# A minibinder on the EIIA domain of a Klebsiella sugar transporter

The surface that this binder covers is a patch of hydrophobic side chains around a pair of histidines, bordered by polar and charged residues. It belongs to the EIIA type-1 domain of the N-acetylglucosamine-specific PTS component EIICBA from Klebsiella pneumoniae. Structures and outcomes alike are computed, not measured: each effect comes from comparing predicted interfaces.

Target sequence: DEAFASKAVGDGIAVKPTDNIVVAPAAGTVVKIFNTNHAFCLETNNGAEIVVHMGIDTVALEGKGFKRLVEEGTDVKAGEPILEMDLDFLNANARSMISPVVCSN

Starting binder, 70 residues: NPSKEEQLVETMSENDREIFADAVIFSAGNKRTAREYARRLKKKGYDVSVLEEIVEKGDISPLRRIIKNQ

A model of the two together, with the target as the first chain:
């Protein structure tokens, strides 16, 4: 499974996805999946709150190119699939697929 | 007592709350995009002064409050 390419950006990191599957960065509970499936929030077992946001202005795609693979409230392990992306569509239609991963606490 | 951002997002549709959350996420690293989101919400009639302040400060700490309020 090819990992994201990453860069340091402000209060978190930014990654450029190379795989259609977005996985949990740590074990925890998926406490929120945005309605358009482009972002999720994970509360890790040790209390960190991590937001994974795929791409820039991808909320404007209104869910096209994204599919949730789990539901809110699901307990997950690190590496467990959370979202599926159509990267061909997203790379052609999104402003950018550089994707922030931030800790909100 | 709910914060000003919690009070504002309570009045929003689910889609509009997601635009608000995205503005906060981008405030530290891409202020132009964050300002664009605030402007979209302002055009819809929201009083976005609290979001504009968050965007200019670039502090994403309010994010957890507005996500949990959904």
């Amino acid at each position: 499974d090819e990992a994201f390419a990453s860069k340091a950006v402000g209060d978190g990191i930014a990654v450029k996805p190379t795989d259609n599957i977005v996985v949990a960065p740590a074990a925890g509970t998926v406490v929120k999946i945005f309605n358009t499936n482009h972002a999720f929030c994970l509360e890790t077992n040790n209390g960190a709150e991590i937001v994974v946001h795929m791409g820039i202005d991808t909320v404007a795609l209104e869910g096209k190119g994204f599919k949730r693979l789990v539901e809110e409230g699901t307990d997950v392990k690190a590496g467990e699939p959370i979202l599926e992306m159509d990267l061909d569509f997203l790379n052609a239609n999104a402003r950018s697929m550089i994707s922030p991963v931030v800790c909100s606490n | 007592n709910p914060s000003k951002e919690e009070q504002l997002v309570e009045t929003m549709s689910e889609n509009d709350r997601e635009i608000f959350a995205d503005a906060v996420i981008f405030s530290a690293g891409n202020k132009r995009t964050a300002r664009e989101y605030a402007r979209r919400l302002k055009k819809k009639g929201y009083d976005v002064s609290v979001l504009e302040e968050i965007v200019e400060k670039g502090d994403i700490s309010p994010l957890r409050r507005i996500i949990k309020n959904q």

The binder's second helix crosses the patch, placing Glu18 against the target's Phe34–Thr36 loop, Asp22 against the target's His38 and His53, and Ile25 and Phe26 on the hydrophobic surface nearby. Its third helix faces the target's Asp57 and Arg95, and its fifth covers the target's Lys32, Glu49 and Val102.

Each candidate is made by mutating the working design, the best binder up to that point.

## Around the target's Asp57, Arg95 and histidines

The first candidate changes glutamate 36 to aspartate. The glutamate forms a salt bridge with the target's Arg95 but also lies near the like charge of its Asp57. The ranking is about the same, and the starting design stays. Asp36 hardly reaches Arg95, which suggests that the bridge brings little net benefit.

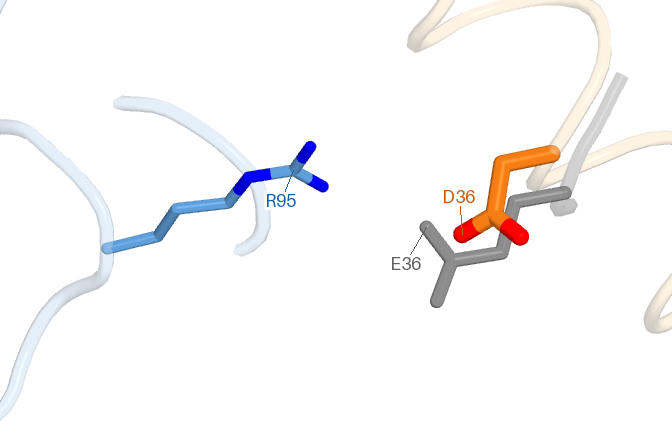
Glutamate 36 to aspartate beside the target's Arg95, with the old side chain gray, the new one orange and the target's residues blue. Dashes in these pictures mark polar contacts in a single prediction; the text goes by what most predictions agree on, which may be fewer bonds.

The next combines phenylalanine 26 to tyrosine, tyrosine 37 to lysine and glutamine 70 to aspartate. Phe26 rests on the target's His53, Ile56 and Pro100, while Tyr37 and Gln70 lie against and hydrogen-bond to the target's Asp57 and Lys32, respectively. Predicted binding is weaker, and the set is dropped. The binder cannot be placed reliably, and this candidate alone does not show which mutation is responsible.

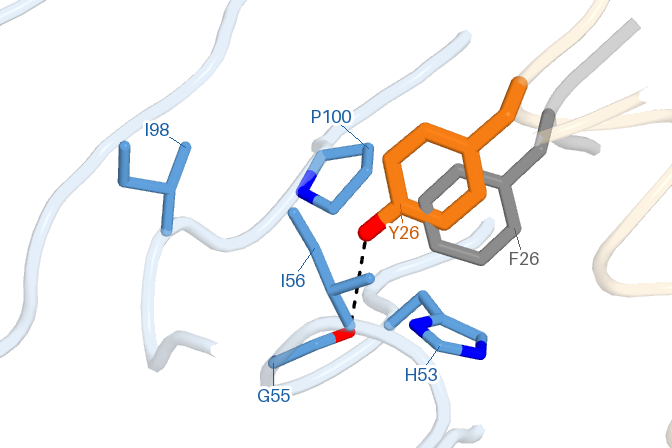
Phenylalanine 26 to tyrosine among the target's His53, Ile56, Ile98 and Pro100.

Another candidate joins proline 2 to lysine, aspartate 22 to serine and threonine 33 to valine. Pro2 has no lasting contact, Asp22 hydrogen-bonds to both target histidines, and Thr33 grazes the target's Ile56 and Arg95. Computed binding holds level, and none is kept. Ser22 retains the bond to His53 but not to His38, and Val33 settles against Ile56, so a loss and a gain may cancel.

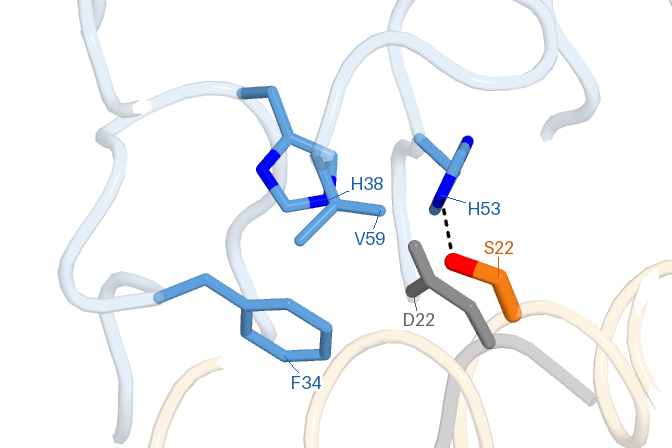
Aspartate 22 to serine near the target's Phe34, His38, His53 and Val59.

Tyrosine 37 to arginine replaces the ring that lies on the target's Asp57 and hydrogen-bonds to its backbone. The candidate ranks lower and is set aside. No dependable binding position emerges, although a positive charge might seem a natural partner for aspartate.

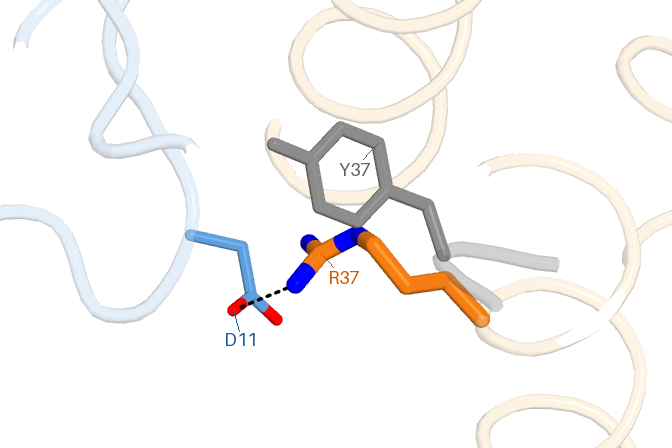
Tyrosine 37 to arginine near the target's Asp11, with the old binder overlaid on the new pose.

Tyrosine 37 to lysine, now alone, alters the same contact. The calculation disfavors it, and the tyrosine stays. Placement is again uncertain. Both results suggest that a flexible cation cannot stand in for a ring that supplies a flat surface and a well-aimed hydroxyl.

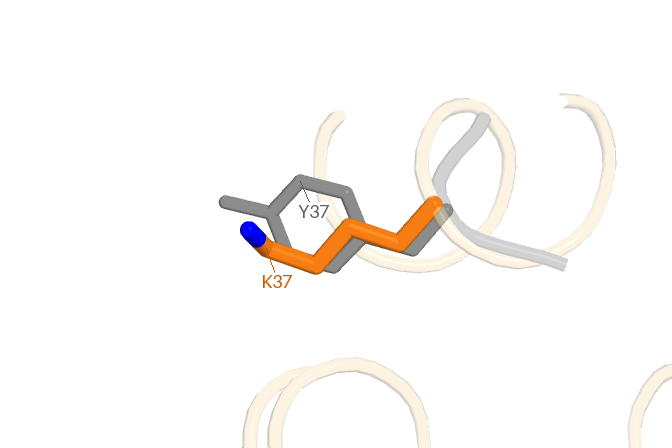
Tyrosine 37 to lysine, with the old binder overlaid on the new pose and no target residue close enough to draw.

## The rim, from the target's Ser104 and Glu49 to Asp57

Serine 61 to arginine lengthens a fifth-helix residue that only brushes the target's Ser104. The candidate ranks slightly higher and becomes the working design. Arg61 makes no closer contact, though the binder's Ile25 now meets the target's Val51. That contact also appears in candidates with unchanged rankings, so the small gain has no clear explanation.

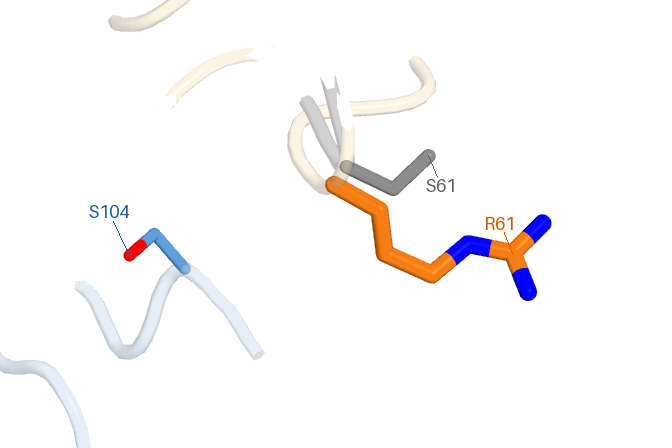
Serine 61 to arginine beside the target's Ser104.

Arginine 64 to leucine replaces a side chain that lies along the target's Glu49 and, in the working design, forms a salt bridge with it. Predicted binding is essentially unchanged, and the leucine is not adopted. It still touches Glu49, while several contacts shift elsewhere. The charge pair therefore seems dispensable.

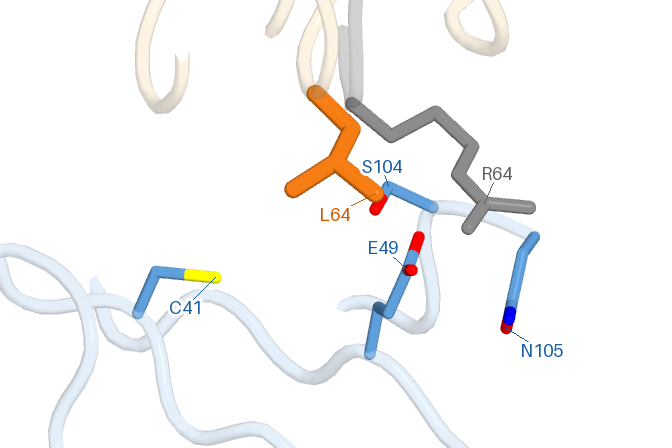
Arginine 64 to leucine among the target's Cys41, Glu49, Ser104 and Asn105.

Arginine 40 to histidine alters another salt bridge, this one to the target's Asp57, close to the like charge of its Arg95. Computed binding goes down, and Arg40 is retained. The candidate has no well-defined pose. Histidine is shorter and mostly neutral, so it probably cannot maintain the pairing.

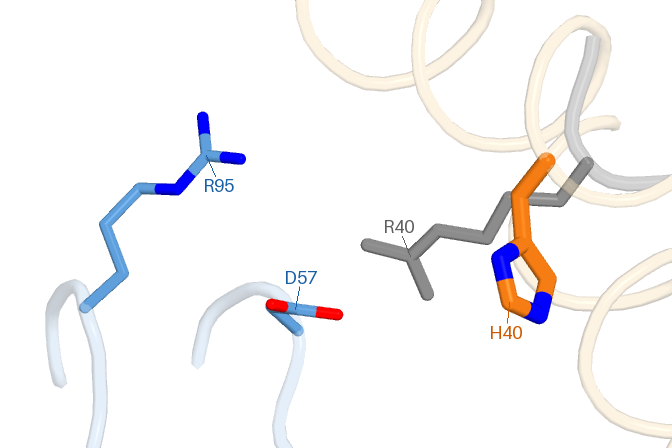
Arginine 40 to histidine with the target's Asp57 and Arg95.

## The loops that flank the central patch

Asparagine 15 to leucine changes a second-helix residue in marginal contact with the target's Val59. Predicted binding is stronger, and the mutation is carried forward. Leu15 leans on the target's Glu62, and the binder's Glu18 gains a hydrogen bond to the backbone of the target's Thr36. The leucine may cover the nonpolar stem of Glu62 and help seat this end of the helix.

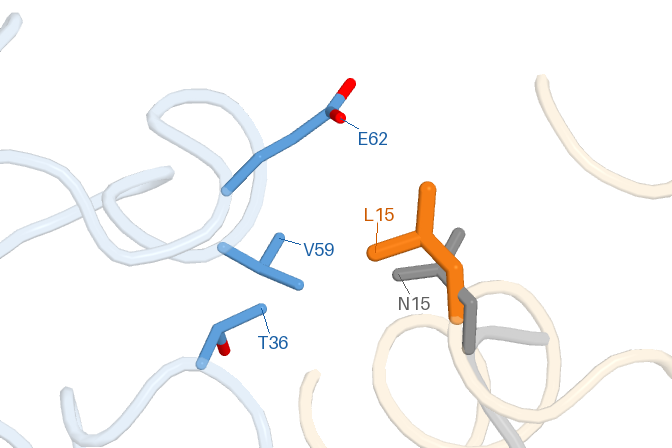
Asparagine 15 to leucine near the target's Thr36, Val59 and Glu62.

The next candidate combines glutamate 14 to serine, glycine 29 to valine and arginine 64 to lysine. Glu14 pairs with the target's Lys32 and hydrogen-bonds to its Asn35, Gly29 scarcely meets the target's Val9, and Arg64 pairs with the target's Glu49. The calculation favors the combination, and all three enter the working design. Ser14 keeps the bond to Asn35, Lys64 keeps the salt bridge, and Val29 fits against the target's Val9 and Pro100. The added hydrophobic contact is a plausible contributor, but no mutation is tested separately.

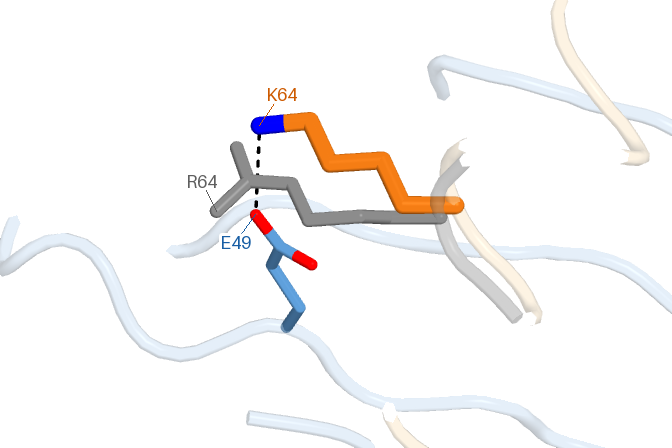
Arginine 64 to lysine beside the target's Glu49.

Glutamate 18 to proline replaces a residue that lies against the target's Phe34 and Asn35 and hydrogen-bonds to the backbone of Asn35 and Thr36, as well as the Thr36 side chain. The candidate ranks far lower and is discarded. It finds no reliable position on the target. Proline cannot reproduce those bonds and may also distort the helix.

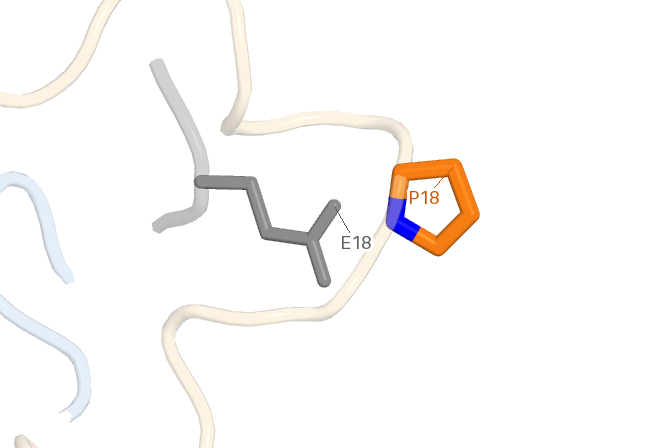
Glutamate 18 to proline, with the old binder superimposed on the new pose and no target residue within drawing range.

Glutamate 36 to glutamine removes the charge that pairs with the target's Arg95 and sits near its Asp57. Computed binding hardly moves, so Glu36 remains. Gln36 hydrogen-bonds to Arg95 instead. As with aspartate here, the salt bridge appears to matter little, perhaps because nearby repulsion offsets it.

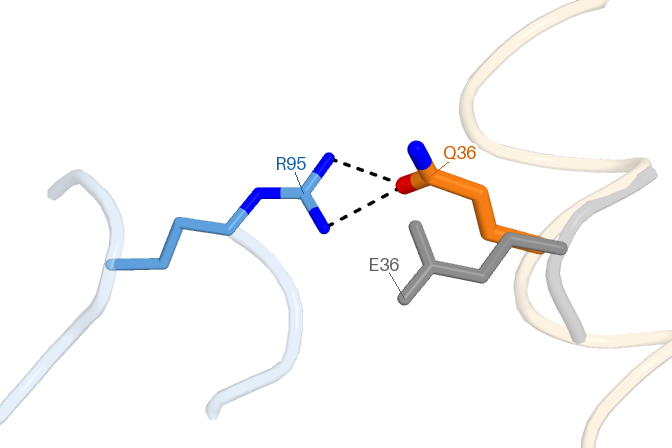
Glutamate 36 to glutamine beside the target's Arg95.

## The target's histidines and the Phe34 loop

Aspartate 22 to threonine changes the residue that hydrogen-bonds to the target's His38 and His53 and touches its Val59. Predicted binding is much weaker, and the aspartate stays. Thr22 still rests on His53 but bonds to neither histidine. The earlier serine keeps the His53 bond, so that bond may be the important one, although the serine's companion mutations cloud the comparison.

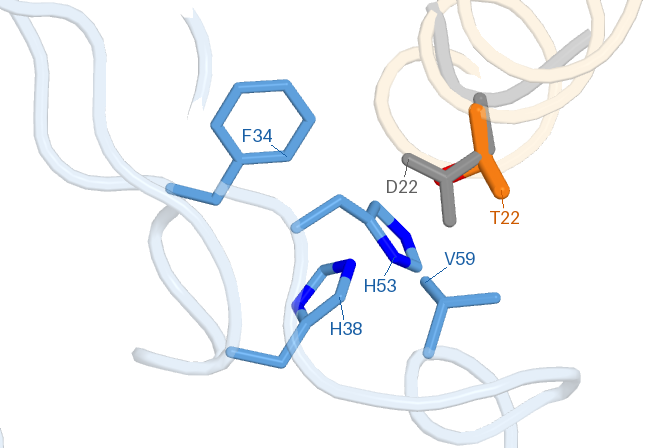
Aspartate 22 to threonine among the target's Phe34, His38, His53 and Val59.

Glutamate 18 to valine puts a small hydrophobe where the carboxylate engages the target's Asn35 and Thr36. Computed binding goes down sharply, and the mutation is rejected. No trustworthy pose results. Since valine leaves the backbone amide intact, lost side-chain hydrogen bonds are a likely cause shared with proline, though neither residue is ideal in a helix.

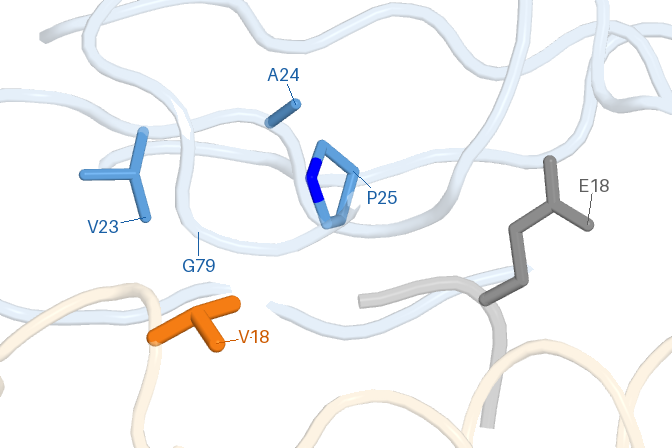
Glutamate 18 to valine near the target's Val23, Ala24, Pro25 and Gly79, with the old binder overlaid on the new pose.

Glutamate 18 to tyrosine comes together with glutamate 36 to tryptophan and isoleucine 60 to serine. The original residues contact the target's Phe34 loop, Arg95 and Ser104, respectively. This candidate is strongly disfavored and goes no further. Its placement is unresolved, and the three effects cannot be separated, but the result agrees with the other replacements of Glu18.

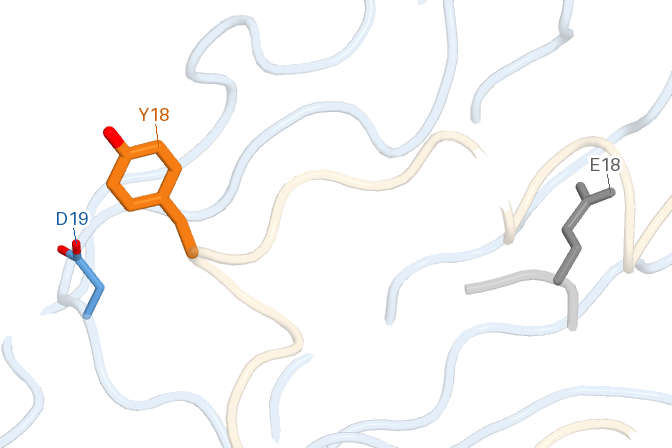
Glutamate 18 to tyrosine near the target's Asp19, with the old binder superimposed on the new pose.

## The hydrophobic floor and its Glu49 edge

Isoleucine 25 to threonine changes a side chain that now sits on the target's Phe34 and Val51. The candidate ranks lower, and Ile25 is kept. Thr25 only skims the target's Val51 and Val102, probably because it is too small and polar to cover this surface.

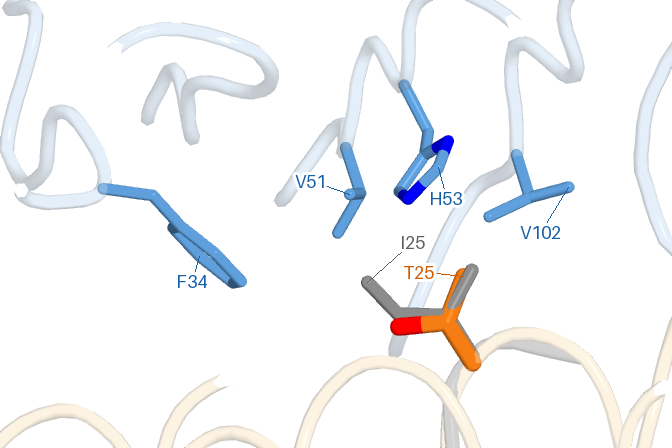
Isoleucine 25 to threonine among the target's Phe34, Val51, His53 and Val102.

Phenylalanine 26 to leucine exchanges the ring on the target's His53, Ile56 and Pro100 for a branched chain. Predicted binding is far weaker, so the ring stays. Leu26 loses His53 and makes only glancing contact with Ile56 and Pro100, while the binder's Leu15 and Ile67 also lose contacts. Hydrophobicity alone seems insufficient without the ring's reach and flat face.

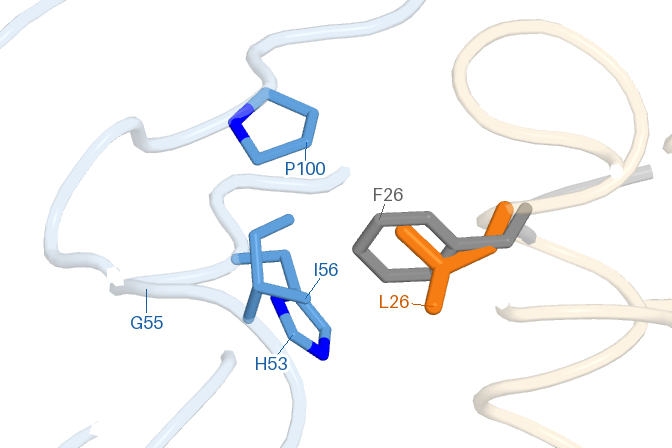
Phenylalanine 26 to leucine among the target's His53, Gly55, Ile56 and Pro100.

Lysine 64 to phenylalanine replaces the salt-bridge partner of the target's Glu49. Computed binding falls steeply, and the lysine remains. The binder has no settled pose. Because leucine is tolerated here in an earlier working design, the bulky, rigid ring is a likelier cause than the lost charge.

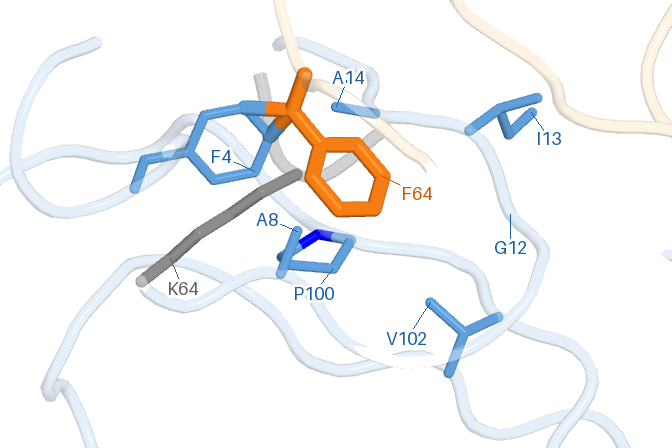
Lysine 64 to phenylalanine near the target's Phe4, Ile13, Pro100 and Val102, with the old binder overlaid on the new pose.

## The interface as a whole

The best design carries glutamate 14 to serine, asparagine 15 to leucine, glycine 29 to valine, serine 61 to arginine and arginine 64 to lysine. It ranks far higher than the start, and its interface is predicted with moderate confidence.

Final binder: NPSKEEQLVETMSSLDREIFADAVIFSAVNKRTAREYARRLKKKGYDVSVLEEIVEKGDIRPLKRIIKNQ

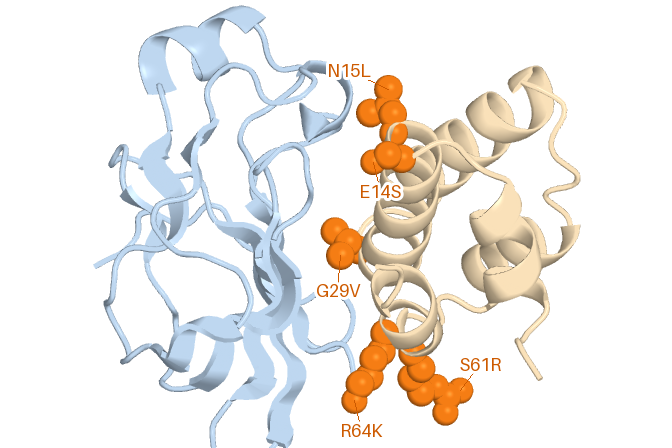
The final complex, with the target pale blue, the binder pale orange and side chains that differ from the start as orange spheres.

The predictions favor a binder anchored by its second helix. That means glutamate at 18 for the target's Asn35 and Thr36, a short hydrogen-bonding residue such as aspartate at 22 for the target's histidines, a substantial hydrophobe at 25, and phenylalanine at 26 over the target's His53, Ile56 and Pro100. On the third helix, they favor Tyr37 and Arg40 around the target's Asp57. Leucine at 15 usefully extends the contact, and valine at 29 may do the same, while the salt bridges at binder positions 36 and 64 appear optional.

The predictions argue against proline or valine at 18, threonine at 22 or 25, a smaller aliphatic residue at 26, a flexible cation at 37, histidine at 40 and phenylalanine at 64. Overall, they favor preserving the central hydrogen bonds and ring contacts while adding nonpolar contact at the edges of the patch.